# Shaping a minibinder against RNA polymerase subunit alpha

The target comes from the alpha subunit of a Planctomycetia DNA-directed RNA polymerase: MSRTRVPLPKADLRRKRFAEVLDLPVAQLNLPVRTVNFLEDDGVLVVKDLLNCTRERLLGIPNFGEKALEQVFQALHDVGLACTIQEGGQGRWTYVGDV

Our starting design is a helical minibinder of 94 residues: SDEKIADAGLNLIMINVMMLKDAYKKGEKSKKEISAMAMNIADNIAELIRMAKKKKLLSKDFKAEIKELIEETLEVVKDDKKVAKKLRKLLKFD

Computed backbone of the complex, before any changes:
């Protein structure tokens, strides 16, 4: 019995890809080992945890400064998540269109 | 480009919806926390709509993708009347 294969809709392919990315350990991101250690010591273990963090929480991690935050932005871009965190009281992840 | 920024915003909202659905399925977050996540999604959707409208990127197809994400969020939080009302109001954007 042969099956007719139908290509997945664009939205479904995007969801499948990001489901895999969300479960990636932060240790597998292109980050310096010390930045990974800062995150893991604060209980930020996978990409999903990162995306649940506010800017205030990340910058509140001991020794985690603006440079480490920039490294996280770049690492997320490298796995296809073009995002940033807005400054100020909103503190939420917002996507920027360029990688 | 403005189109890439709008697409990135749609990706963020989709990821937020995926995280909401996973948190709801696992039952590890309280109802209050789930509602807070859904409210944050609504805020991001409102921001995306404002930006897309300003840049004239709110095509029929783009509107349909946003509406699908609103509806997926509603399915999770339909029992929270405050959050559900906000999401239903967002469905009427033009």
């Amino acid at each position: 019995m042969s099956r007719t294969r139908v290509p997945l809709p664009k939205a479904d392919l995007r969801r499948k890809r990001f489901a895999e990315v969300l479960d990636l350990p932060v240790a597998q991101l292109n980050l310096p080992v010390r930045t990974v250690n800062f995150l893991e010591d604060d209980g930020v273990l996978v990409v999903k945890d990162l995306l649940n963090c506010t800017r205030e929480r990340l910058l509140g991690i001991p020794n985690f400064g603006e440079k480490a935050l920039e490294q996280v932005f770049q690492a997320l871009h490298d796995v296809g998540l073009a995002c940033t965190i807005q400054e100020g009281g909103q503190g939420r992840w917002t996507y920027v269109g360029d990688v | 480009s403005d189109e890439k920024i709008a697409d990135a915003g749609l990706n963020l909202i989709m990821i937020n919806v995926m995280m909401l659905k996973d948190a709801y399925k696992k039952g590890e977050k309280s109802k209050k926390e789930i509602s807070a996540m859904a409210m944050n999604i609504a805020d991001n959707i409102a921001e995306l709509i404002r930006m897309a409208k300003k840049k004239k990127l709110l095509s029929k197809d783009f509107k349909a993708e946003i509406k699908e994400l609103i509806e997926e969020t509603l399915e999770v939080v339909k029992d929270d009347k405050k959050v559900a009302k906000k999401l239903r109001k967002l469905l009427k954007f033009d």

The binder lays its first helix across a largely hydrophobic site, formed by the target's Phe18, Leu22, Leu51 and Leu81 and a strand carrying Trp93, Thr94 and Tyr95. The target's Arg14, Arg15 and Lys48 add positive charge around the edge.

Every structure here is a model, so read each effect on binding as a prediction.

## The first helix and its neighbours

We begin with N11W/N40E. The binder's Asn11 hydrogen-bonds to the target's Arg14 and rests against Phe18, while Asn40, on the second helix, only grazes the target's Arg92. Predicted affinity decreases, and the model finds no reliable placement for the binder. A bulky ring may fit poorly where a small amide sat, though either change could be responsible.

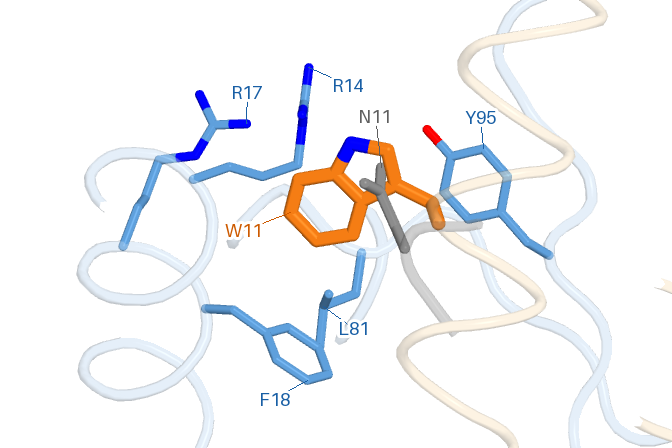
N11W near the target's Arg14, Phe18 and Tyr95, with the old side chain gray, the new one orange and target residues blue. Here and below, any dashes link polar atoms that lie close in one sampled model; some don't hold up in repeat predictions, and the text doesn't count them.

Next comes M14R/E68R. The binder's Met14 lies against the target's Arg14, Arg15 and Phe18, and Glu68, on the third helix, brushes Arg15. This variant is predicted to bind far more weakly, with no dependable pose. Both changes bring positive charge toward target arginines, so repulsion is a plausible cause.

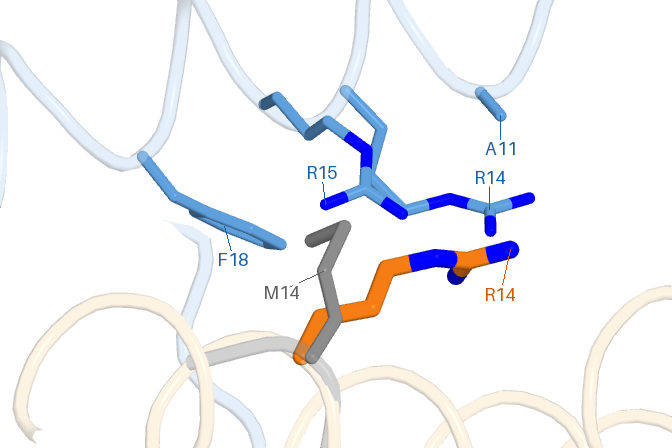
M14R, overlaid on the earlier design's pose, with the target's Arg14, Arg15 and Phe18.

N40W puts a large ring in place of the binder asparagine that skims the target's Arg92. Predicted affinity is essentially unchanged. The tryptophan lies against the target's Arg92, Trp93 and Thr94, and binder Ile5 reaches Tyr95, while binder Met18 loses Phe18. Added contact evidently need not bring a net gain, and we keep Asn40.

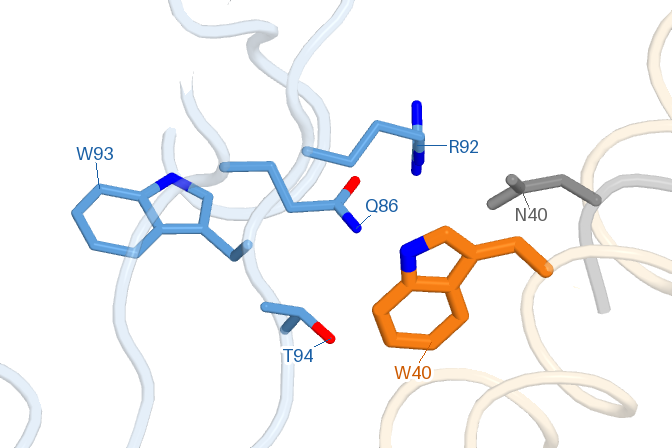
N40W beside the target's Arg92, Trp93 and Thr94.

With M18E, we change a binder methionine nestled among the target's Arg15, Phe18, Ala19 and Leu22. The modelled interaction gets much weaker, and the binder's position becomes uncertain. Glutamate might seem a natural partner for Arg15, but the rest of this patch is nonpolar, and taking a charge out of water there is probably costly.

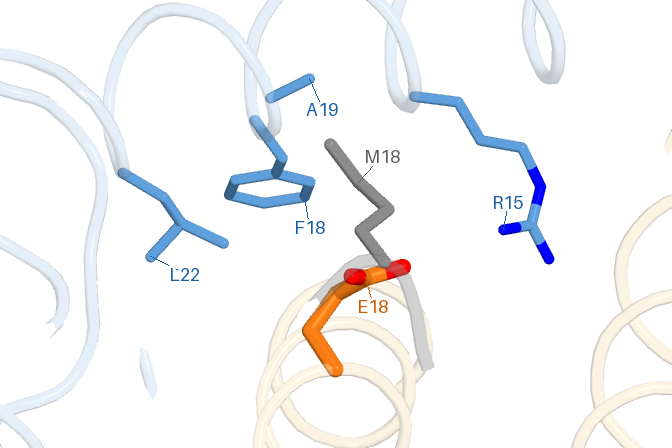
M18E among the target's Arg15, Phe18, Ala19 and Leu22.

One residue along, M19W replaces the binder methionine that touches the target's Leu22, Lys48, Leu51 and Asn52. Predicted affinity decreases sharply, and no trustworthy complex emerges. Tryptophan is hydrophobic too, so the likely problem is shape: methionine can bend to follow a surface, while a broad, rigid ring cannot.

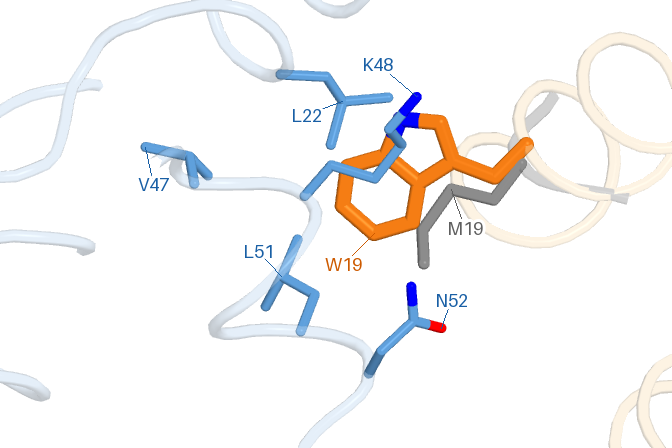
M19W, superimposed on the earlier design's pose, with the target's Leu22, Lys48, Leu51 and Asn52.

L10R changes a binder leucine that makes only glancing contact with the target's Arg14. The modelled interaction stays about as strong. The new arginine lies along Arg14, bringing like charges together. Binder Asp7 loses its salt bridge to Arg14, Asn11 its hydrogen bond there, and Met19 its contact with the target's Asn52. The contacts don't explain why this costs so little. Leu10 stays.

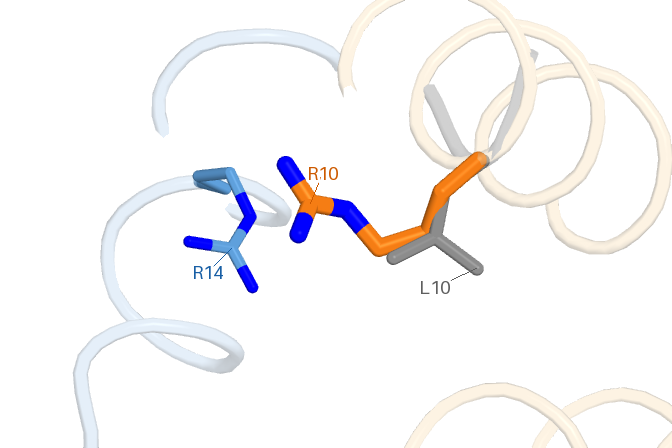
L10R next to the target's Arg14.

Now consider N11L, at the binder asparagine that meets the target's Arg14 and Phe18. The variant is predicted to bind much more weakly, and the model cannot settle on a pose. Leucine is close to asparagine in size but has no hydrogen-bonding side chain, which suggests that this position needs a well-placed polar group.

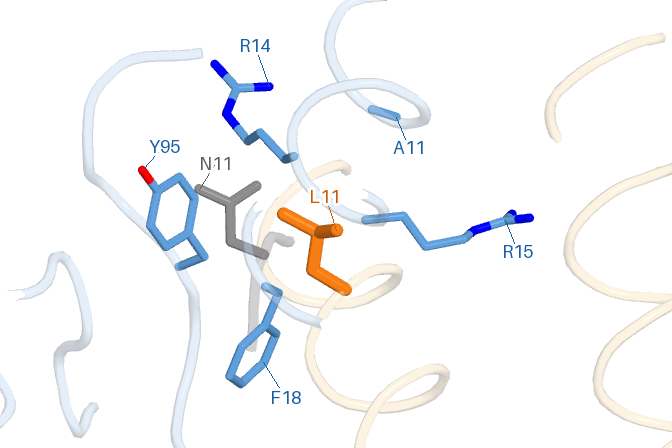
N11L with the target's Arg14, Arg15 and Phe18.

In D7S/I15K, we replace the binder's Asp7, which forms a salt bridge with the target's Arg14, and Ile15, which sits against the target's Phe18, Leu22 and Leu81. Predicted affinity decreases steeply, leaving no credible pose. Lysine would be poorly accommodated in that oily patch, and serine cannot supply the salt bridge. We can't separate those possible costs.

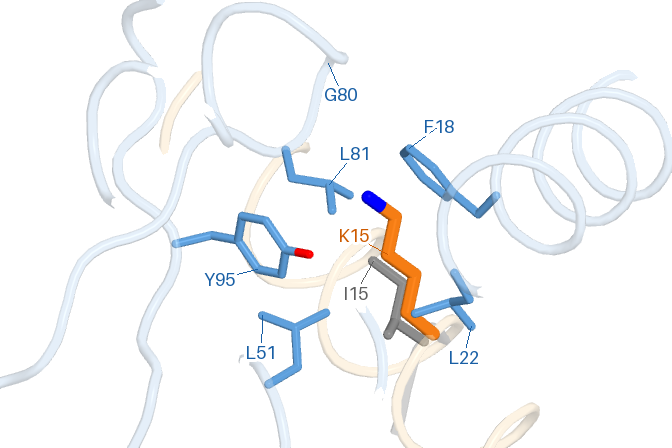
I15K, placed on the earlier design's pose, among the target's Phe18, Leu22 and Leu81.

K4E reverses the charge of a binder lysine that has no persistent contact with the target. The modelled interaction gets weaker, and the docking becomes unreliable. No contact of the old lysine accounts for this.

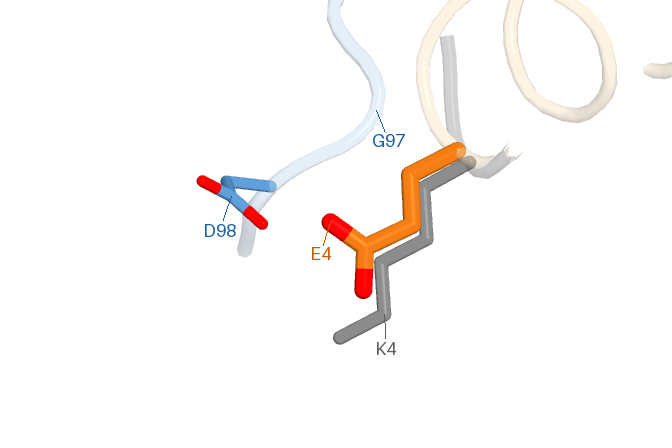
K4E, overlaid on the earlier design's pose, with the target's Gly97 and Asp98.

I15M/M19D changes neighbouring turns of the binder's first helix. Ile15 meets the target's Phe18, Leu22 and Leu81, and Met19 meets Leu22, Lys48, Leu51 and Asn52. The pair is predicted to bind far more weakly, without a convincing placement. A short, charged aspartate seems ill suited to covering leucines, even with Lys48 nearby, though the loss of isoleucine's branched shape may also count.

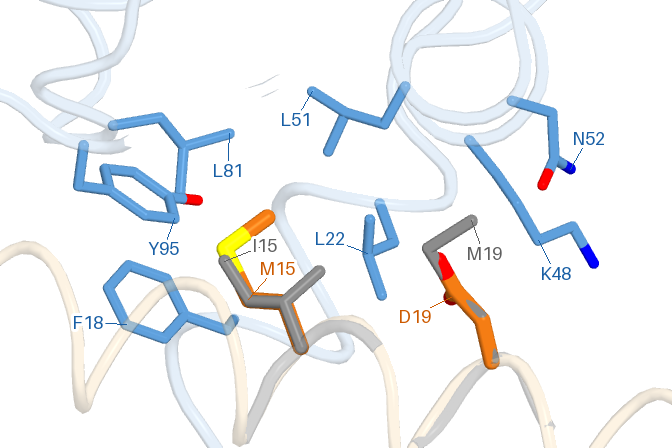
I15M/M19D, set onto the earlier design's pose, with the target's Phe18, Leu22, Lys48 and Leu51.

Then we have D22L/N44E. The binder's Asp22 pairs with the target's Lys48, and Asn44, on the second helix, lightly touches the target's Trp93. Predicted affinity decreases, and the arrangement of the complex is in doubt. Removing the salt bridge is one possible cause; putting a charge beside the aromatic strand is another.

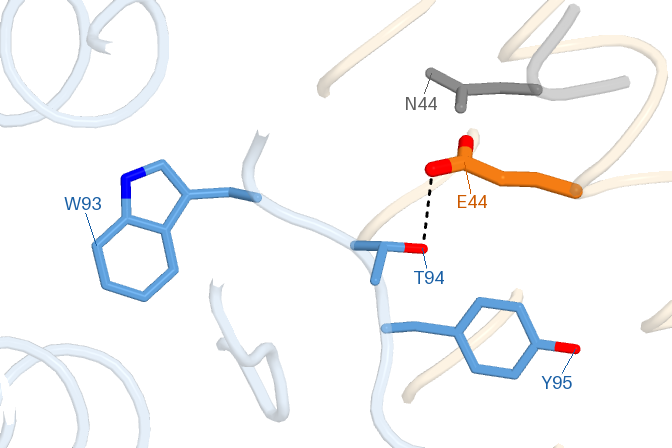
N44E beside the target's Trp93, Thr94 and Tyr95.

## The aromatic strand and the arginine edge

L12F/M51F introduces phenylalanine at two binder positions. Leu12 rests on the target's Trp93, Thr94 and Tyr95, while Met51, on the second helix, has no lasting target contact. The modelled interaction gets much stronger, and this becomes the best design so far.

Phe12 keeps the strand contacts and also reaches the target's Cys83, while Phe51 lies against the target's Gly97 and Asp98. Binder Ile5 meets Gly97, and Asn44 now touches Tyr95 and hydrogen-bonds to its backbone, although Met19 loses the target's Asn52. The rings probably cover this side of the site more fully, but this variant alone can't divide the credit.

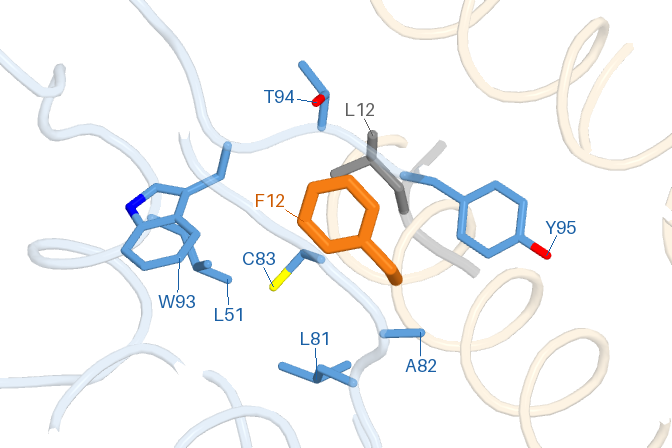
L12F with the target's Cys83, Trp93, Thr94 and Tyr95.

On that background, M18Y replaces a binder methionine that now contacts the target's Arg15 and Ala19. Predicted affinity decreases substantially. The tyrosine meets the target's Leu22 instead, and binder Met14 loses its contact with Arg15. Together with the glutamate result, this suggests that the position suits a flexible, nonpolar chain.

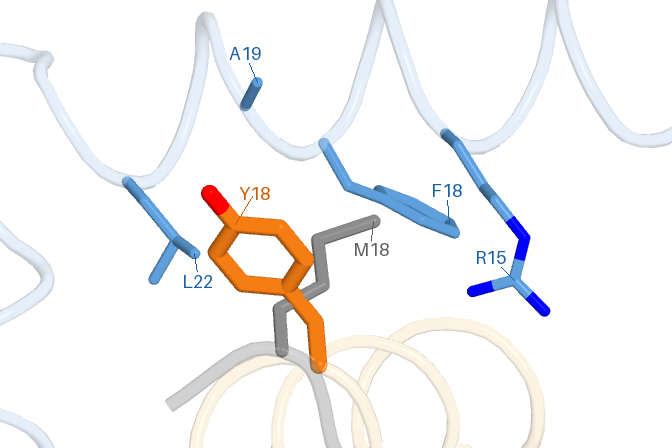
M18Y near the target's Arg15, Ala19 and Leu22.

E47K reverses a charge on the binder's second helix, where Glu47 leans on the target's Tyr95 and hydrogen-bonds to the backbone of Gly97. The variant is predicted to bind more tightly, so we carry Lys47 forward.

The lysine only brushes the target's Gln86, Thr94, Tyr95 and Asp98. Binder Glu65 gains contact with the target's Ala11, while Ile5 loses Gly97 and binder Lys54 loses a salt bridge to Asp98. These contacts offer no clear explanation, though removing a negative charge near Asp98 may help.

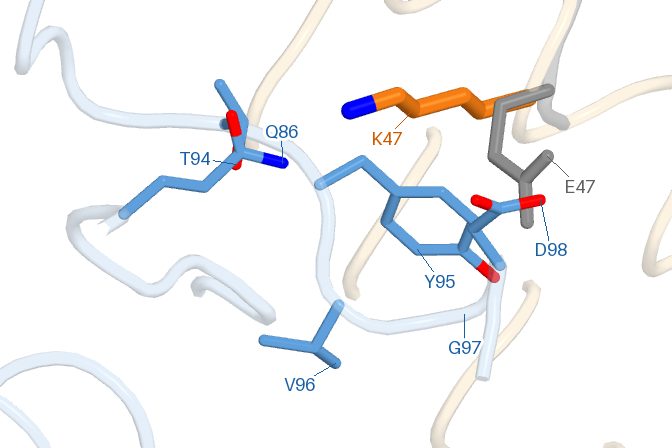
E47K beside the target's Gln86, Thr94, Tyr95 and Asp98.

With N11Q/E68W, we return to the arginine edge. In the best design so far, binder Asn11 touches the target's Phe18 and hydrogen-bonds to Arg14 and the backbone of Gly80. Binder Glu68 forms a salt bridge with the target's Arg15. Here the modelled interaction gets far weaker.

Gln11 keeps Phe18 but neither hydrogen bond, and Trp68 lies against the target's Arg5 and Arg15 with no charge to pair. Binder Asp7 gains a salt bridge to the target's Arg17, but Ala8 loses its backbone hydrogen bond to the target's Ala82, and binder Met18 leaves Arg15. Glutamine may be too long for asparagine's role, though the change at 68 could matter as much.

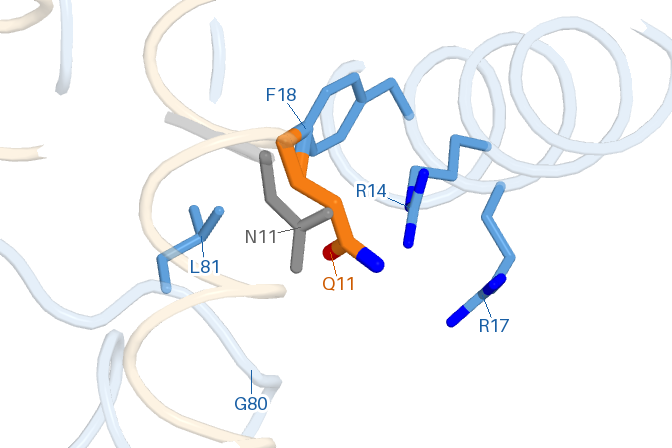
N11Q with the target's Arg14, Phe18 and Gly80.

## Around the target's Ala82 and Cys83

F12L restores the binder's original leucine in place of the ring that touches the target's Cys83, Trp93, Thr94 and Tyr95. Predicted affinity decreases markedly. Leucine fails to reach Trp93, and the backbone bond between binder Ala8 and target Ala82 disappears, even as binder Asn44 and Lys47 gain hydrogen bonds to Thr94. With Phe51 still present, this isolates a contribution from Phe12, probably through better filling of the space beside the strand. We keep the phenylalanine.

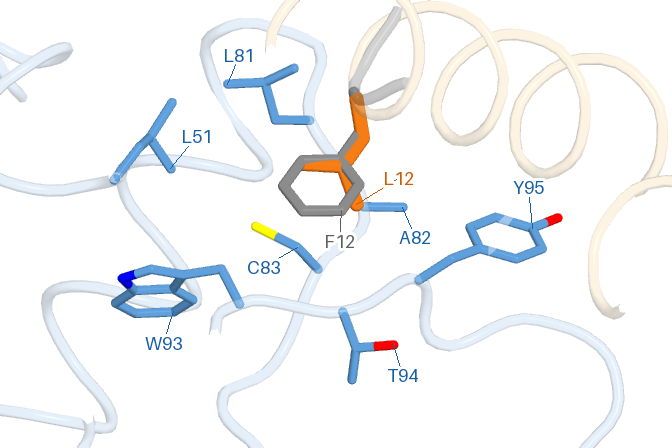
F12L among the target's Cys83, Trp93, Thr94 and Tyr95.

A8G removes the methyl group of a binder alanine that sits against the target's Leu81 and Ala82 and shares a backbone hydrogen bond with Ala82. Predicted affinity increases, and Gly8 is kept.

The backbone bond survives, and binder Asn44 and Lys47 hydrogen-bond to the target's Thr94. Binder Ile15 loses Phe18, and Asn40 loses Arg92. The Thr94 bonds also appeared with F12L, so they cannot be the whole explanation. Glycine usually destabilizes a helix, but here it may let the backbones settle together more comfortably.

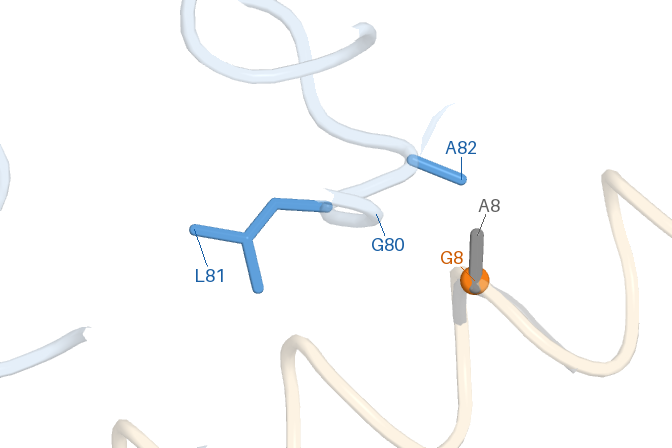
A8G against the target's Gly80, Leu81 and Ala82.

## What this target wants

The best design overall carries A8G/L12F/E47K/M51F. It has a confidently modelled interface and is predicted to bind far more tightly than the starting design.

Its sequence is: SDEKIADGGLNFIMINVMMLKDAYKKGEKSKKEISAMAMNIADNIAKLIRFAKKKKLLSKDFKAEIKELIEETLEVVKDDKKVAKKLRKLLKFD

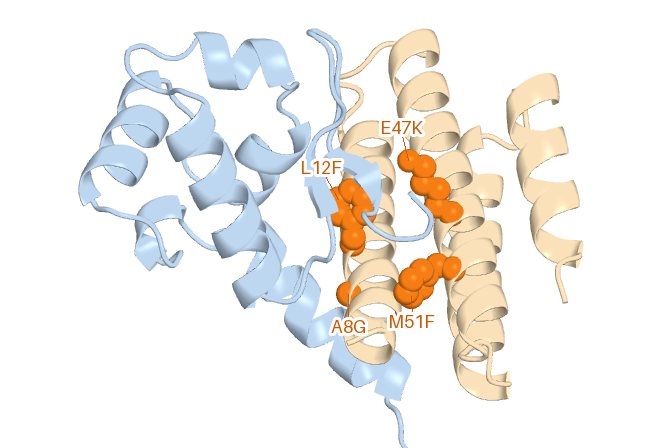
The final complex, with the target pale blue, the binder pale orange and side chains that differ from the start as orange spheres.

The predictions favor a first helix with a closely fitted hydrophobic face. Binder position 12 does best with an aromatic ring against the target's Cys83 and the Trp93 to Tyr95 strand. Position 8 favors glycine, where the backbone meets the target's Ala82. Flexible methionines at binder positions 18 and 19 suit the surface around the target's Ala19, Leu22 and Leu51. Binder Met14 and Ile15 complete this face, though they were changed only in pairs with other residues.

Around that core, the predictions favor the short amide of binder Asn11, bonded to the target's Arg14 and Gly80. They also support keeping acidic partners for the target's basic edge: Asp7 and Glu65 for Arg14, Glu68 and Glu72 for Arg15, and Asp22 for Lys48. None of those acids was tested alone. On the binder's second helix, lysine is preferred to glutamate at 47, near the target's Thr94 and Tyr95. Phe51 covers the target's Gly97 and Asp98, though its own contribution is unresolved.

The models argue against charges in the hydrophobic face, large rings at binder positions 18 and 19, a nonpolar residue at 11 and glutamate at 4. Extra bulk at peripheral positions 10 and 40 brings no predicted gain.